# Fitting a minibinder to a ferric uptake regulator

How can one small protein cover a surface where methionines and aromatic rings lie beside positively charged arginines? Nonpolar groups gain from being shielded from water, while charged and polar groups need new partners when water is displaced. This is the problem posed by our target, a ferric uptake regulator family protein from Alteromonadaceae.

Target sequence: MNTMDARDFIQIAKNICEKTGSRLTETRQHMLEVLFTVETPKSAYELTDDYNRLVNSPIMAMSVYRILNFLASIRLVHHLHSINKYIICKHPIGRSEDQVPLFLICTSCQQIEEVAIAADLIYALSDHAESRGFISAGSQIELNSLCKKCQSNIHQHSPGDFNGQNPTNK

Starting minibinder, 73 residues: GEIEREFMRLFEEFKRTGDPRPFARFVAENDAFKLLEDLVARGLMTMDQFLEVLKEAIRQFPNEEDKDLPWFN

Backbone model:
Amino acid sequence: MNTMDARDFIQIAKNICEKTGSRLTETRQHMLEVLFTVETPKSAYELTDDYNRLVNSPIMAMSVYRILNFLASIRLVHHLHSINKYIICKHPIGRSEDQVPLFLICTSCQQIEEVAIAADLIYALSDHAESRGFISAGSQIELNSLCKKCQSNIHQHSPGDFNGQNPTNK
Amino acid sequence: GEIEREFMRLFEEFKRTGDPRPFARFVAENDAFKLLEDLVARGLMTMDQFLEVLKEAIRQFPNEEDKDLPWFN
Repeated sequence: MNTMDARDFIQIAKNICEKTGSRLTETRQHMLEVLFTVETPKSAYELTDDYNRLVNSPIMAMSVYRILNFLASIRLVHHLHSINKYIICKHPIGRSEDQVPLFLICTSCQQIEEVAIAADLIYALSDHAESRGFISAGSQIELNSLCKKCQSNIHQHSPGDFNGQNPTNK
Repeated sequence: GEIEREFMRLFEEFKRTGDPRPFARFVAENDAFKLLEDLVARGLMTMDQFLEVLKEAIRQFPNEEDKDLPWFN
């Protein structure tokens, strides 16, 4: 169940644009409305197709990239770099400066959980990378994971593999 | 077709020279962003290279809203 409808999200988006000196143009609003309807992350190409089907007003893919990069820069949309796909931000209000997003990406069904975590964790990861001679440039963490729903499917196949308490070989 | 063949030629030239300008122009003029996305998905182009081509395409074919983009200026 979605406790925030698209109308409420659009009003939040308008307020954020106003505070940052930009505008939620008609095409920017339409893209948010499209993104609000999708259940899994989508690529910019997929969103171009969805926009042109749903909005009945064609736009070019380059315009979609413009819109997505703008919306991501004000944190209304998240670009998941590891899969090159976009999702609506589920928490457009309330992020503090000392927090960064952690995205838990289910590798089985692509459900996404966004968690605000302390920026100190990014700094600690960067320190480790630098100790190995790497430079880290990320401002978010993406973690391949398995959601509760998909864990239930795994339990149907895993409990009997090998466990001293409940061994069932299948 | 002819677009996919020219696309690949210009992509190889971009990789060889590091110059995004001819490739970006072609991508924008032919709306070839699906092909560009496919290169990234297949691991043949990095996200940094993709962004470089995209930024150049936007620079060559600008509009008024470009001032809102995070890399503007």

All structures and binding effects here are predicted by computation, not measured in a laboratory. Every mutation is in the binder, and each mutant is built from, and compared with, the best design so far.

## The edge by the target's histidines

Q: Leu51, in helix 4, has no steady target contact. Does Leu51 to Glu cost us any predicted binding?

A: No, it gains predicted binding and is carried forward. Glu51 grazes the target's His79 and His81, and binder Trp71 now hydrogen-bonds to target Asn69. A polar residue may suit this edge, though such light contact explains little.

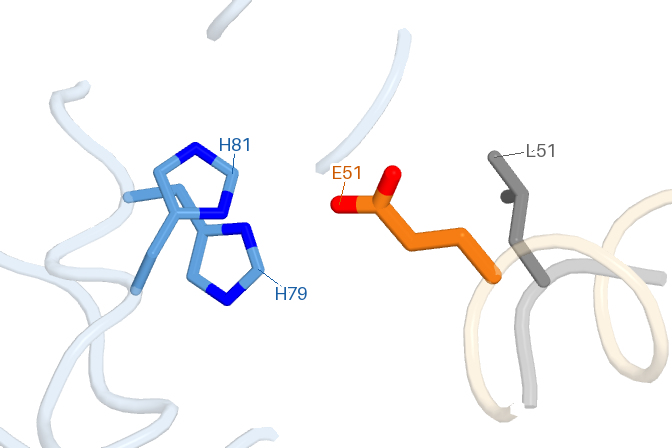
Leu51 to Glu, with the old side chain gray, the new one orange, and target His79 and His81 blue. The close-ups each come from a single predicted structure, whose polar contacts are dashed; the description keeps to bonds found in a majority of the models.

## Helix 3 and the target's tyrosines

Q: Glu37 hydrogen-bonds to the target's Ser43, Tyr65 and the backbone of Ala44 and Tyr45. Binder Phe50 rests on that same Tyr65, and Glu51 skims the histidines. If we introduce Glu37 to Lys, Phe50 to Tyr and Glu51 to Asn, should we expect improvement?

A: No, expect a steep decline. No reliable bound arrangement emerges. Lysine cannot accept hydrogen bonds as glutamate does, a plausible cause, though the mutations are not separated.

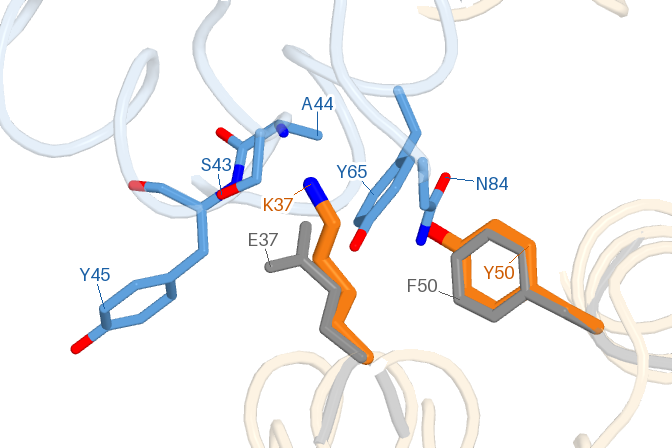
Glu37 to Lys and Phe50 to Tyr, overlaid on the earlier pose near target Ser43, Tyr45 and Tyr65.

Q: Lys34 lies against target Tyr45, Glu37 holds its hydrogen bonds, and Glu65 forms a salt bridge with target Arg28. Would Lys34 to Arg, Glu37 to Gln and Glu65 to Arg count as affinity-maturing?

A: No, predicted affinity erodes sharply, and the binder's placement becomes uncertain. Glutamine may weaken the hydrogen bonds, while the arginine at 65 could repel target Arg28.

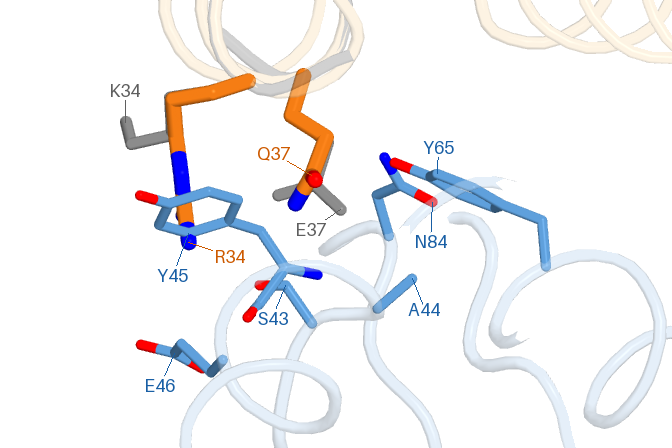
Glu37 to Gln and Lys34 to Arg, overlaid on the earlier pose near target Ser43, Tyr45 and Glu46.

Q: Leu69 touches target Asn69 and Phe70. Does Leu69 to Trp, with Glu37 to Met and Glu65 to Ala at those same polar contacts, cost us anything?

A: Yes, much predicted binding is lost, and no dependable fit is found. Methionine has roughly glutamate's reach, so the missing carboxylate may be part of the reason.

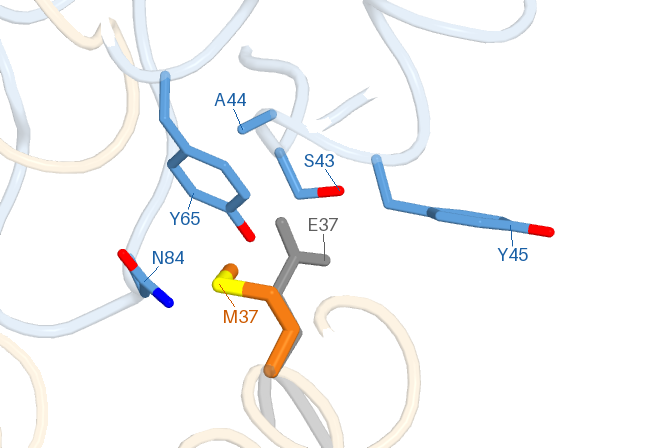
Glu37 to Met, overlaid on the earlier pose near target Ser43, Ala44 and Tyr45.

## Around the target's arginines

Q: Asp68 pairs with target Arg28 and touches target Phe70. Should we expect Asp68 to Glu to improve the binder?

A: No, expect no meaningful change, so Asp68 stays. Glutamate keeps both partners and reaches target Ser22, suggesting that either acid serves.

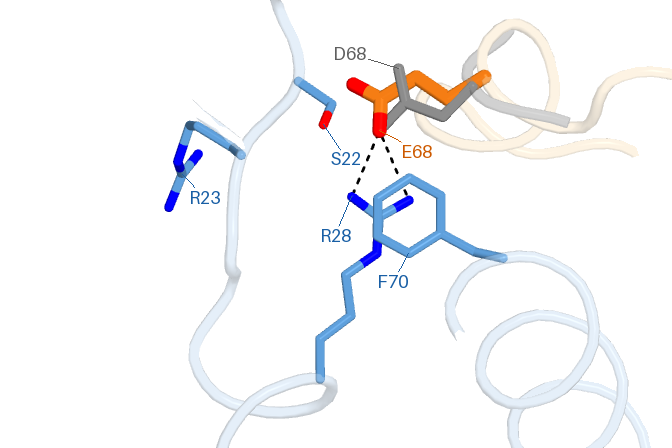
Asp68 to Glu beside target Ser22, Arg28 and Phe70.

Q: Asn63, in a loop, leans on target Arg66. Would Asn63 to Glu mature affinity?

A: No, predicted affinity stays flat, and the mutant is set aside. Glu63 gains a salt bridge to that arginine while binder Glu65 loses its bridge to target Arg28, perhaps an even trade.

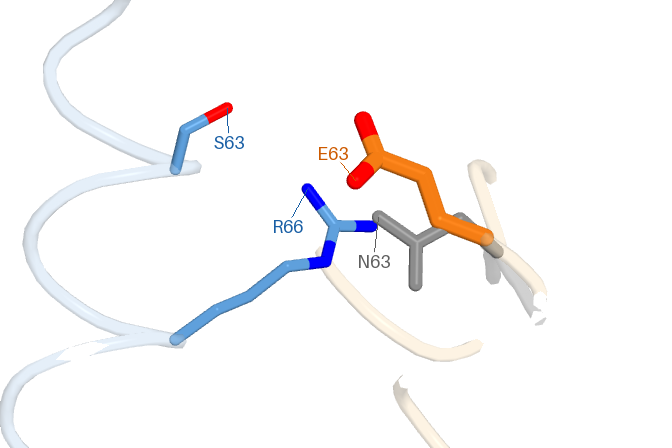
Asn63 to Glu beside target Ser63 and Arg66.

## The patch around the target's Met62

Q: Phe33 covers target Ala61, Met62 and Tyr65. Binder Asn63 meets target Arg66, and binder Pro70 meets target Ser73. Do Phe33 to Gln, Asn63 to Glu and Pro70 to Ser cost us binding?

A: Yes, the predicted loss is large. The binder shifts: Gln33 hydrogen-bonds to the target's Met62 backbone, Ser70 loses steady contact, and Glu37 releases target Ser43 and Ala44. Since Glu63 alone is neutral, losing the ring or the proline is the likelier cause.

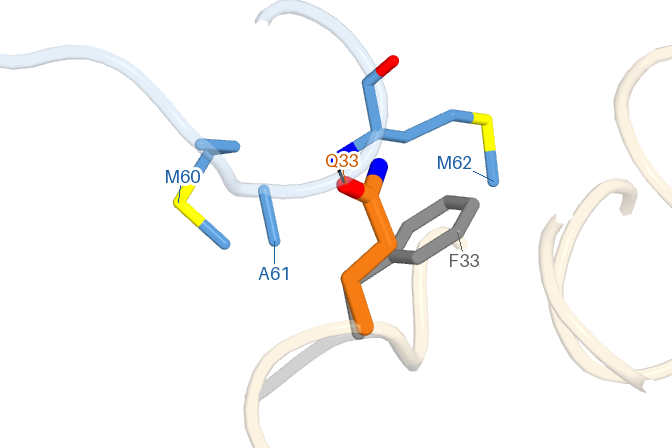
Phe33 to Gln near target Met60, Ala61 and Met62, with the old binder overlaid on the new pose.

Q: Glu37 and Leu54 both contact target Tyr65, and Pro62 brushes target Arg66. If we introduce Glu37 to Asp, Leu54 to Glu and Pro62 to Leu, should the binder improve?

A: No, expect a severe decline, with no trustworthy placement. Aspartate may be too short for the original hydrogen bonds, and Glu54 would put charge against an aromatic ring.

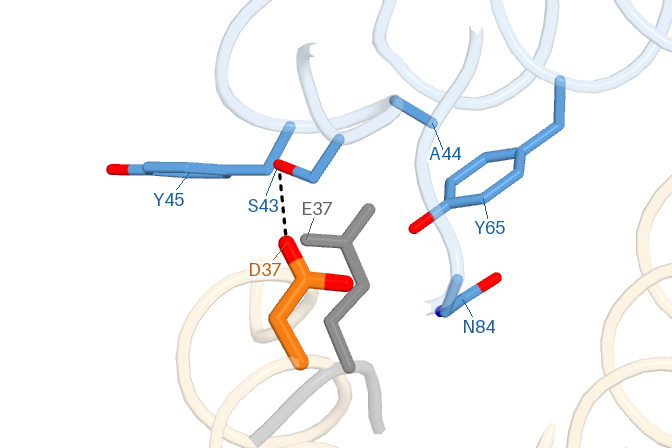
Glu37 to Asp near target Ser43, Tyr45 and Tyr65.

Q: Phe33 sits on the nonpolar patch, while Ile58 and Asn63 touch target Arg66. Would Phe33 to Met, Ile58 to Tyr and Asn63 to Lys be affinity-maturing?

A: No, modelled affinity erodes badly. Met33 keeps the ring's partners and Tyr58 adds a hydrogen bond to the target's Arg66 backbone, but Lys63 brings positive charge close to that arginine. Repulsion may contribute.

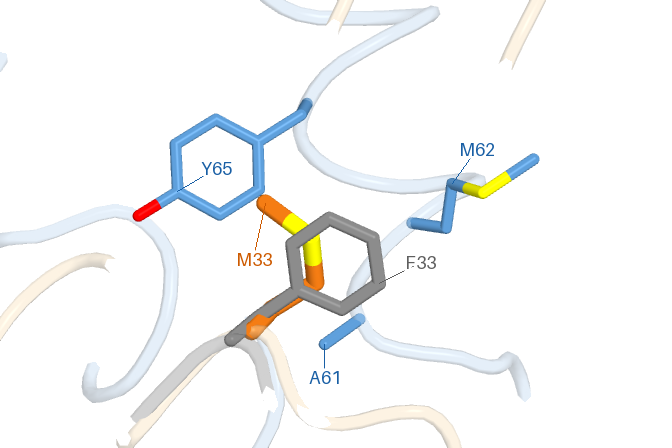
Phe33 to Met against target Ala61, Met62 and Tyr65.

Q: Asp31 only grazes target Met60 and Ala61. Binder Ala32 has no steady target contact, and Asn63 rests on target Arg66. Do Asp31 to Asn, Ala32 to Pro and Asn63 to Glu cost us anything?

A: No, predicted binding rises, and all three are carried forward. Asn31 nestles against the target's Met60 and Met62 and hydrogen-bonds to the backbone of its Ala61 and Met62. Glu63 pairs with target Arg66, although binder Glu37 and Phe50 leave target Tyr65. Pro32, still without steady contact, may stiffen the loop. Glu63's earlier neutrality points toward the other two mutations, but neither is tested alone.

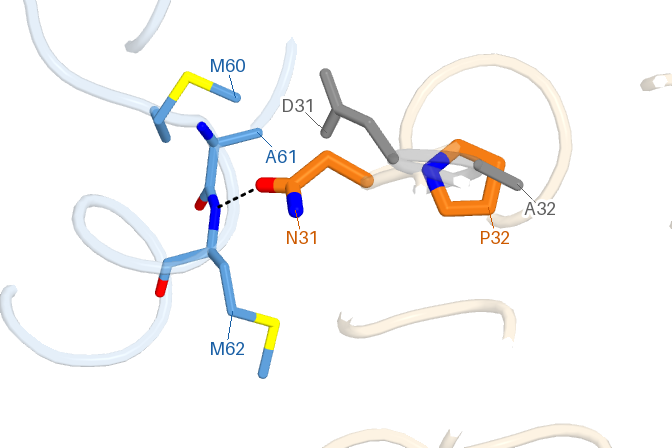
Asp31 to Asn and Ala32 to Pro beside target Met60, Ala61 and Met62.

Q: Phe33 now also reaches target Ala44 and Tyr45, whose backbone binder Glu37 holds, and Leu69 touches target Asn69 and Phe70. Should we expect improvement from Phe33 to Tyr, Glu37 to Asp and Leu69 to Asn?

A: No, expect a large decline. Tyr33 loses the added reach, Asp37 bonds to target Tyr65 and Asn84 instead, and binder Asn31 loses its backbone bonds. A new bond from binder Asn69 to the target's Arg66 backbone apparently cannot compensate.

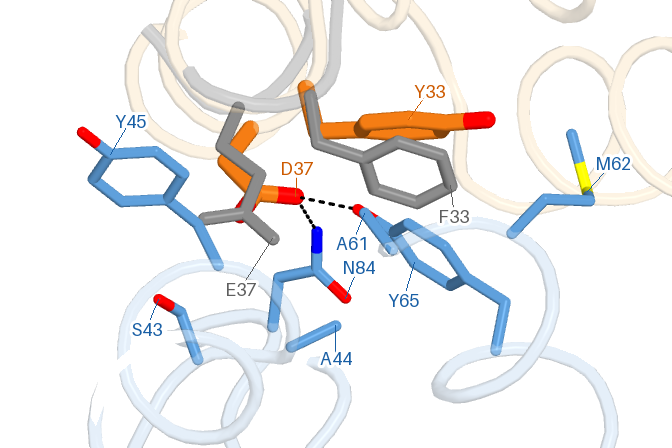
Phe33 to Tyr and Glu37 to Asp among target Tyr45, Met62, Tyr65 and Asn84.

Q: Ala57 just reaches target Met62. Would Ala57 to Val be an affinity-maturing change?

A: No, it erodes predicted affinity. Valine presses on that methionine, but binder Asn31 loses its contact there and its backbone hydrogen bonds. The extra bulk seems to displace a better interaction.

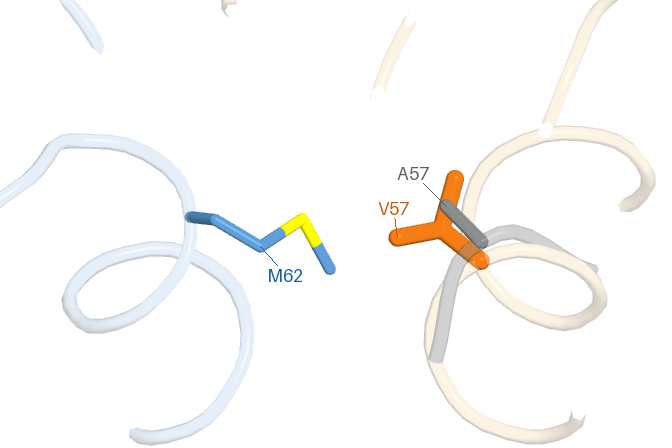
Ala57 to Val beside target Met62.

## Helix 4 and the flanking contacts

Q: Met47 contacts target Asn84, Lys55 skims target Tyr65, and Glu65 now lies against target Thr25 and Arg28. Do Met47 to Tyr, Lys55 to Val and Glu65 to Ser cost us binding?

A: Yes, predicted binding falls heavily. The complex is too uncertain for its contacts to explain why.

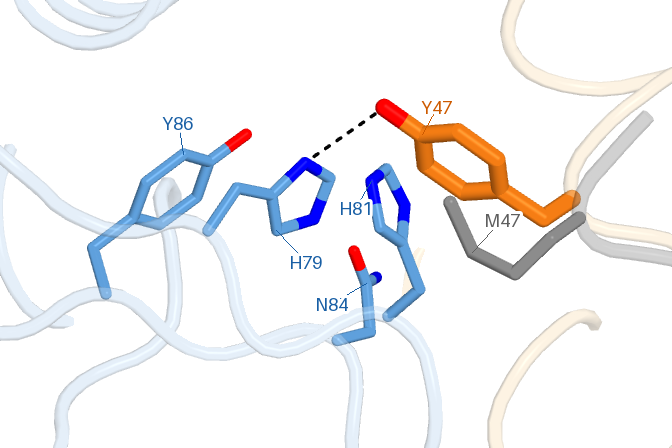
Met47 to Tyr near target His79, His81, Asn84 and Tyr86.

Q: Glu37 bonds to target Ser43 and the adjoining backbone, Lys55 skims target Tyr65, and Asp66 pairs with target Arg66. If we introduce Glu37 to Thr, Lys55 to Tyr and Asp66 to Gln, should the binder improve?

A: No, expect a deep decline, without a convincing bound position. Removing both acids probably sacrifices the hydrogen bonds and the salt bridge together.

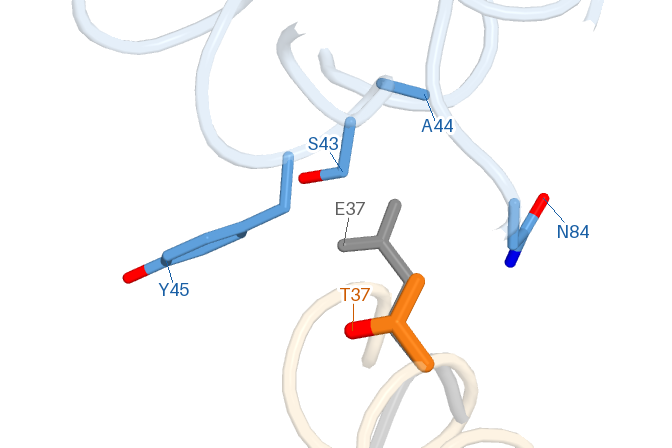
Glu37 to Thr, overlaid on the earlier pose near target Ser43, Ala44 and Tyr45.

Q: Met47 meets target Asn84; Ile58 spans target Met62, Tyr65 and Arg66; and binder Leu69 touches target Asn69 and Phe70. Would Met47 to Leu, Ile58 to Trp and Leu69 to Tyr mature affinity?

A: No, computed affinity drops steeply. Leu47 adds the target's histidines, Trp58 adds target Asn69, and Tyr69 bonds to the target's Arg66 backbone. Yet binder Asn31 again loses its hydrogen bonds, so the larger rings may disturb how the binder sits.

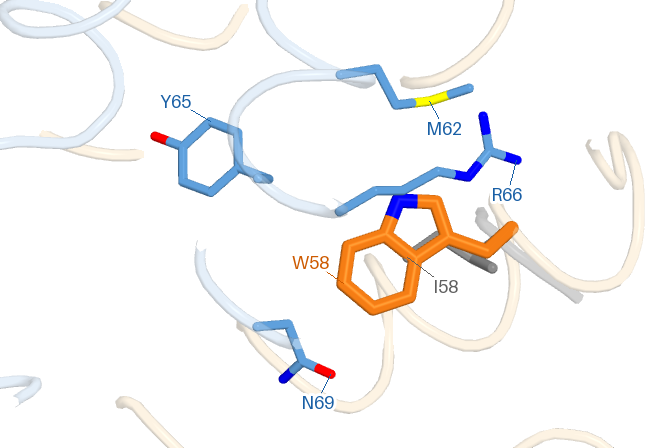
Ile58 to Trp among target Met62, Tyr65, Arg66 and Asn69.

Q: Phe33 covers the nonpolar patch, Ala57 brushes target Met62, and Asp68 pairs with target Arg28. Do Phe33 to Asn, Ala57 to Leu and Asp68 to Trp cost us anything?

A: Yes, a great deal of predicted binding, and the fit is left unresolved. Lost aromatic packing, crowding and a missing salt bridge could each contribute.

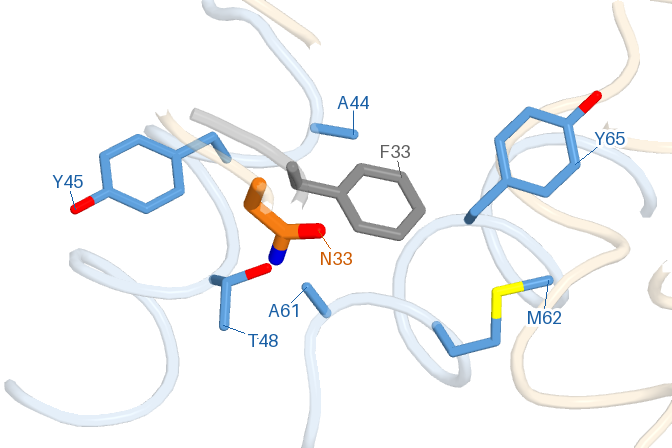
Phe33 to Asn, overlaid on the earlier pose near target Tyr45, Met62 and Tyr65.

Q: Lys34 rests on target Tyr45, Ile58 on the nonpolar patch, and Glu63 pairs with target Arg66. Should we expect Lys34 to Glu, Ile58 to Glu and Glu63 to Lys to help?

A: No, expect a sharp decline, with no credible docked arrangement. Burying charge at 58 is probably costly, and Lys63 would face a like charge.

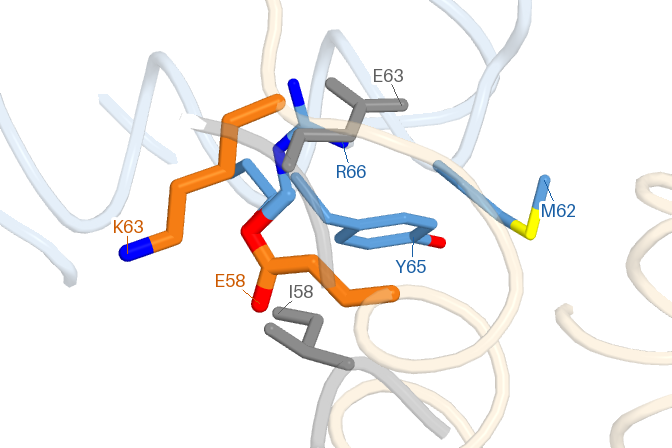
Ile58 to Glu and Glu63 to Lys near target Met62, Tyr65 and Arg66.

Q: Phe61 hydrogen-bonds through its backbone to target Arg66. Would Phe61 to Tyr be affinity-maturing?

A: No, predicted affinity stays level, and Phe61 is retained. Tyrosine keeps the bond, presumably because it does not involve the side chain.

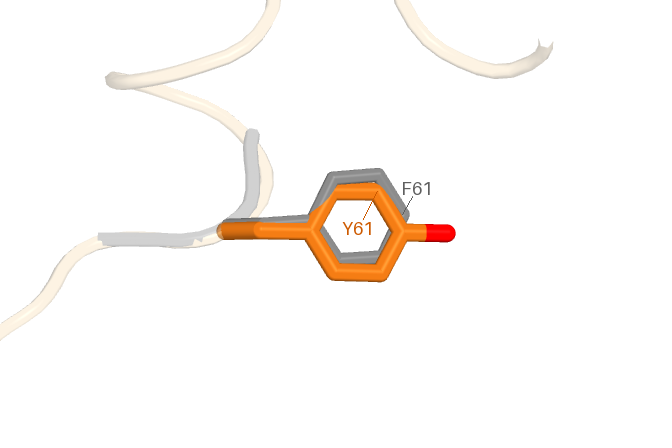
Phe61 to Tyr, with no target residue close enough to be drawn.

## The interface as a whole

The best design overall carries Asp31 to Asn, Ala32 to Pro, Leu51 to Glu and Asn63 to Glu. It is predicted to bind far better than the start, with a confidently modelled interface.

Final sequence: GEIEREFMRLFEEFKRTGDPRPFARFVAENNPFKLLEDLVARGLMTMDQFEEVLKEAIRQFPEEEDKDLPWFN

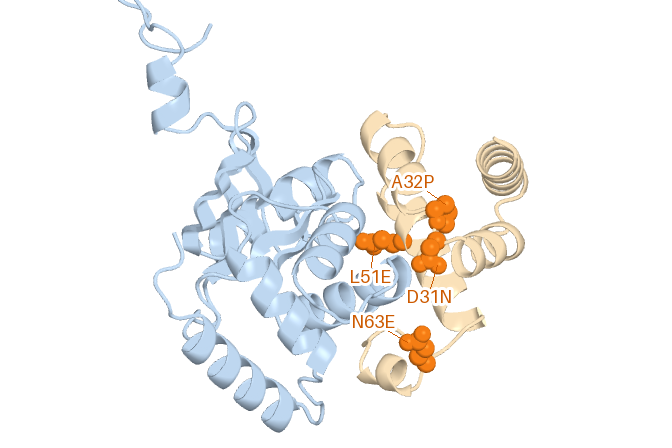
The final complex, with the target pale blue, the binder pale orange, and side chains that differ from the start as orange spheres.

The predictions favor a close-fitting nonpolar center, with binder Phe33, Leu54 and Ile58 over target Met62 and Tyr65. Beside it, they favor side chains that hydrogen-bond to the target's backbone: Glu37 for target Ala44 and Tyr45, and Asn31, followed by Pro32, for target Ala61 and Met62. Every replacement at binder positions 33, 37, 54 and 58 fares poorly, though always alongside other mutations, so their individual importance is inferred.

Around this center, the favored design sets acids against arginines, with binder Glu63 and Asp66 at target Arg66 and binder Asp68 at target Arg28. At position 51, glutamate is preferred to leucine.

The predictions argue against positive charge near those arginines, charge in the nonpolar center, and extra bulk at binder positions 57 or 58. Judge any added contact by what it displaces, especially the hydrogen bonds to the target's backbone.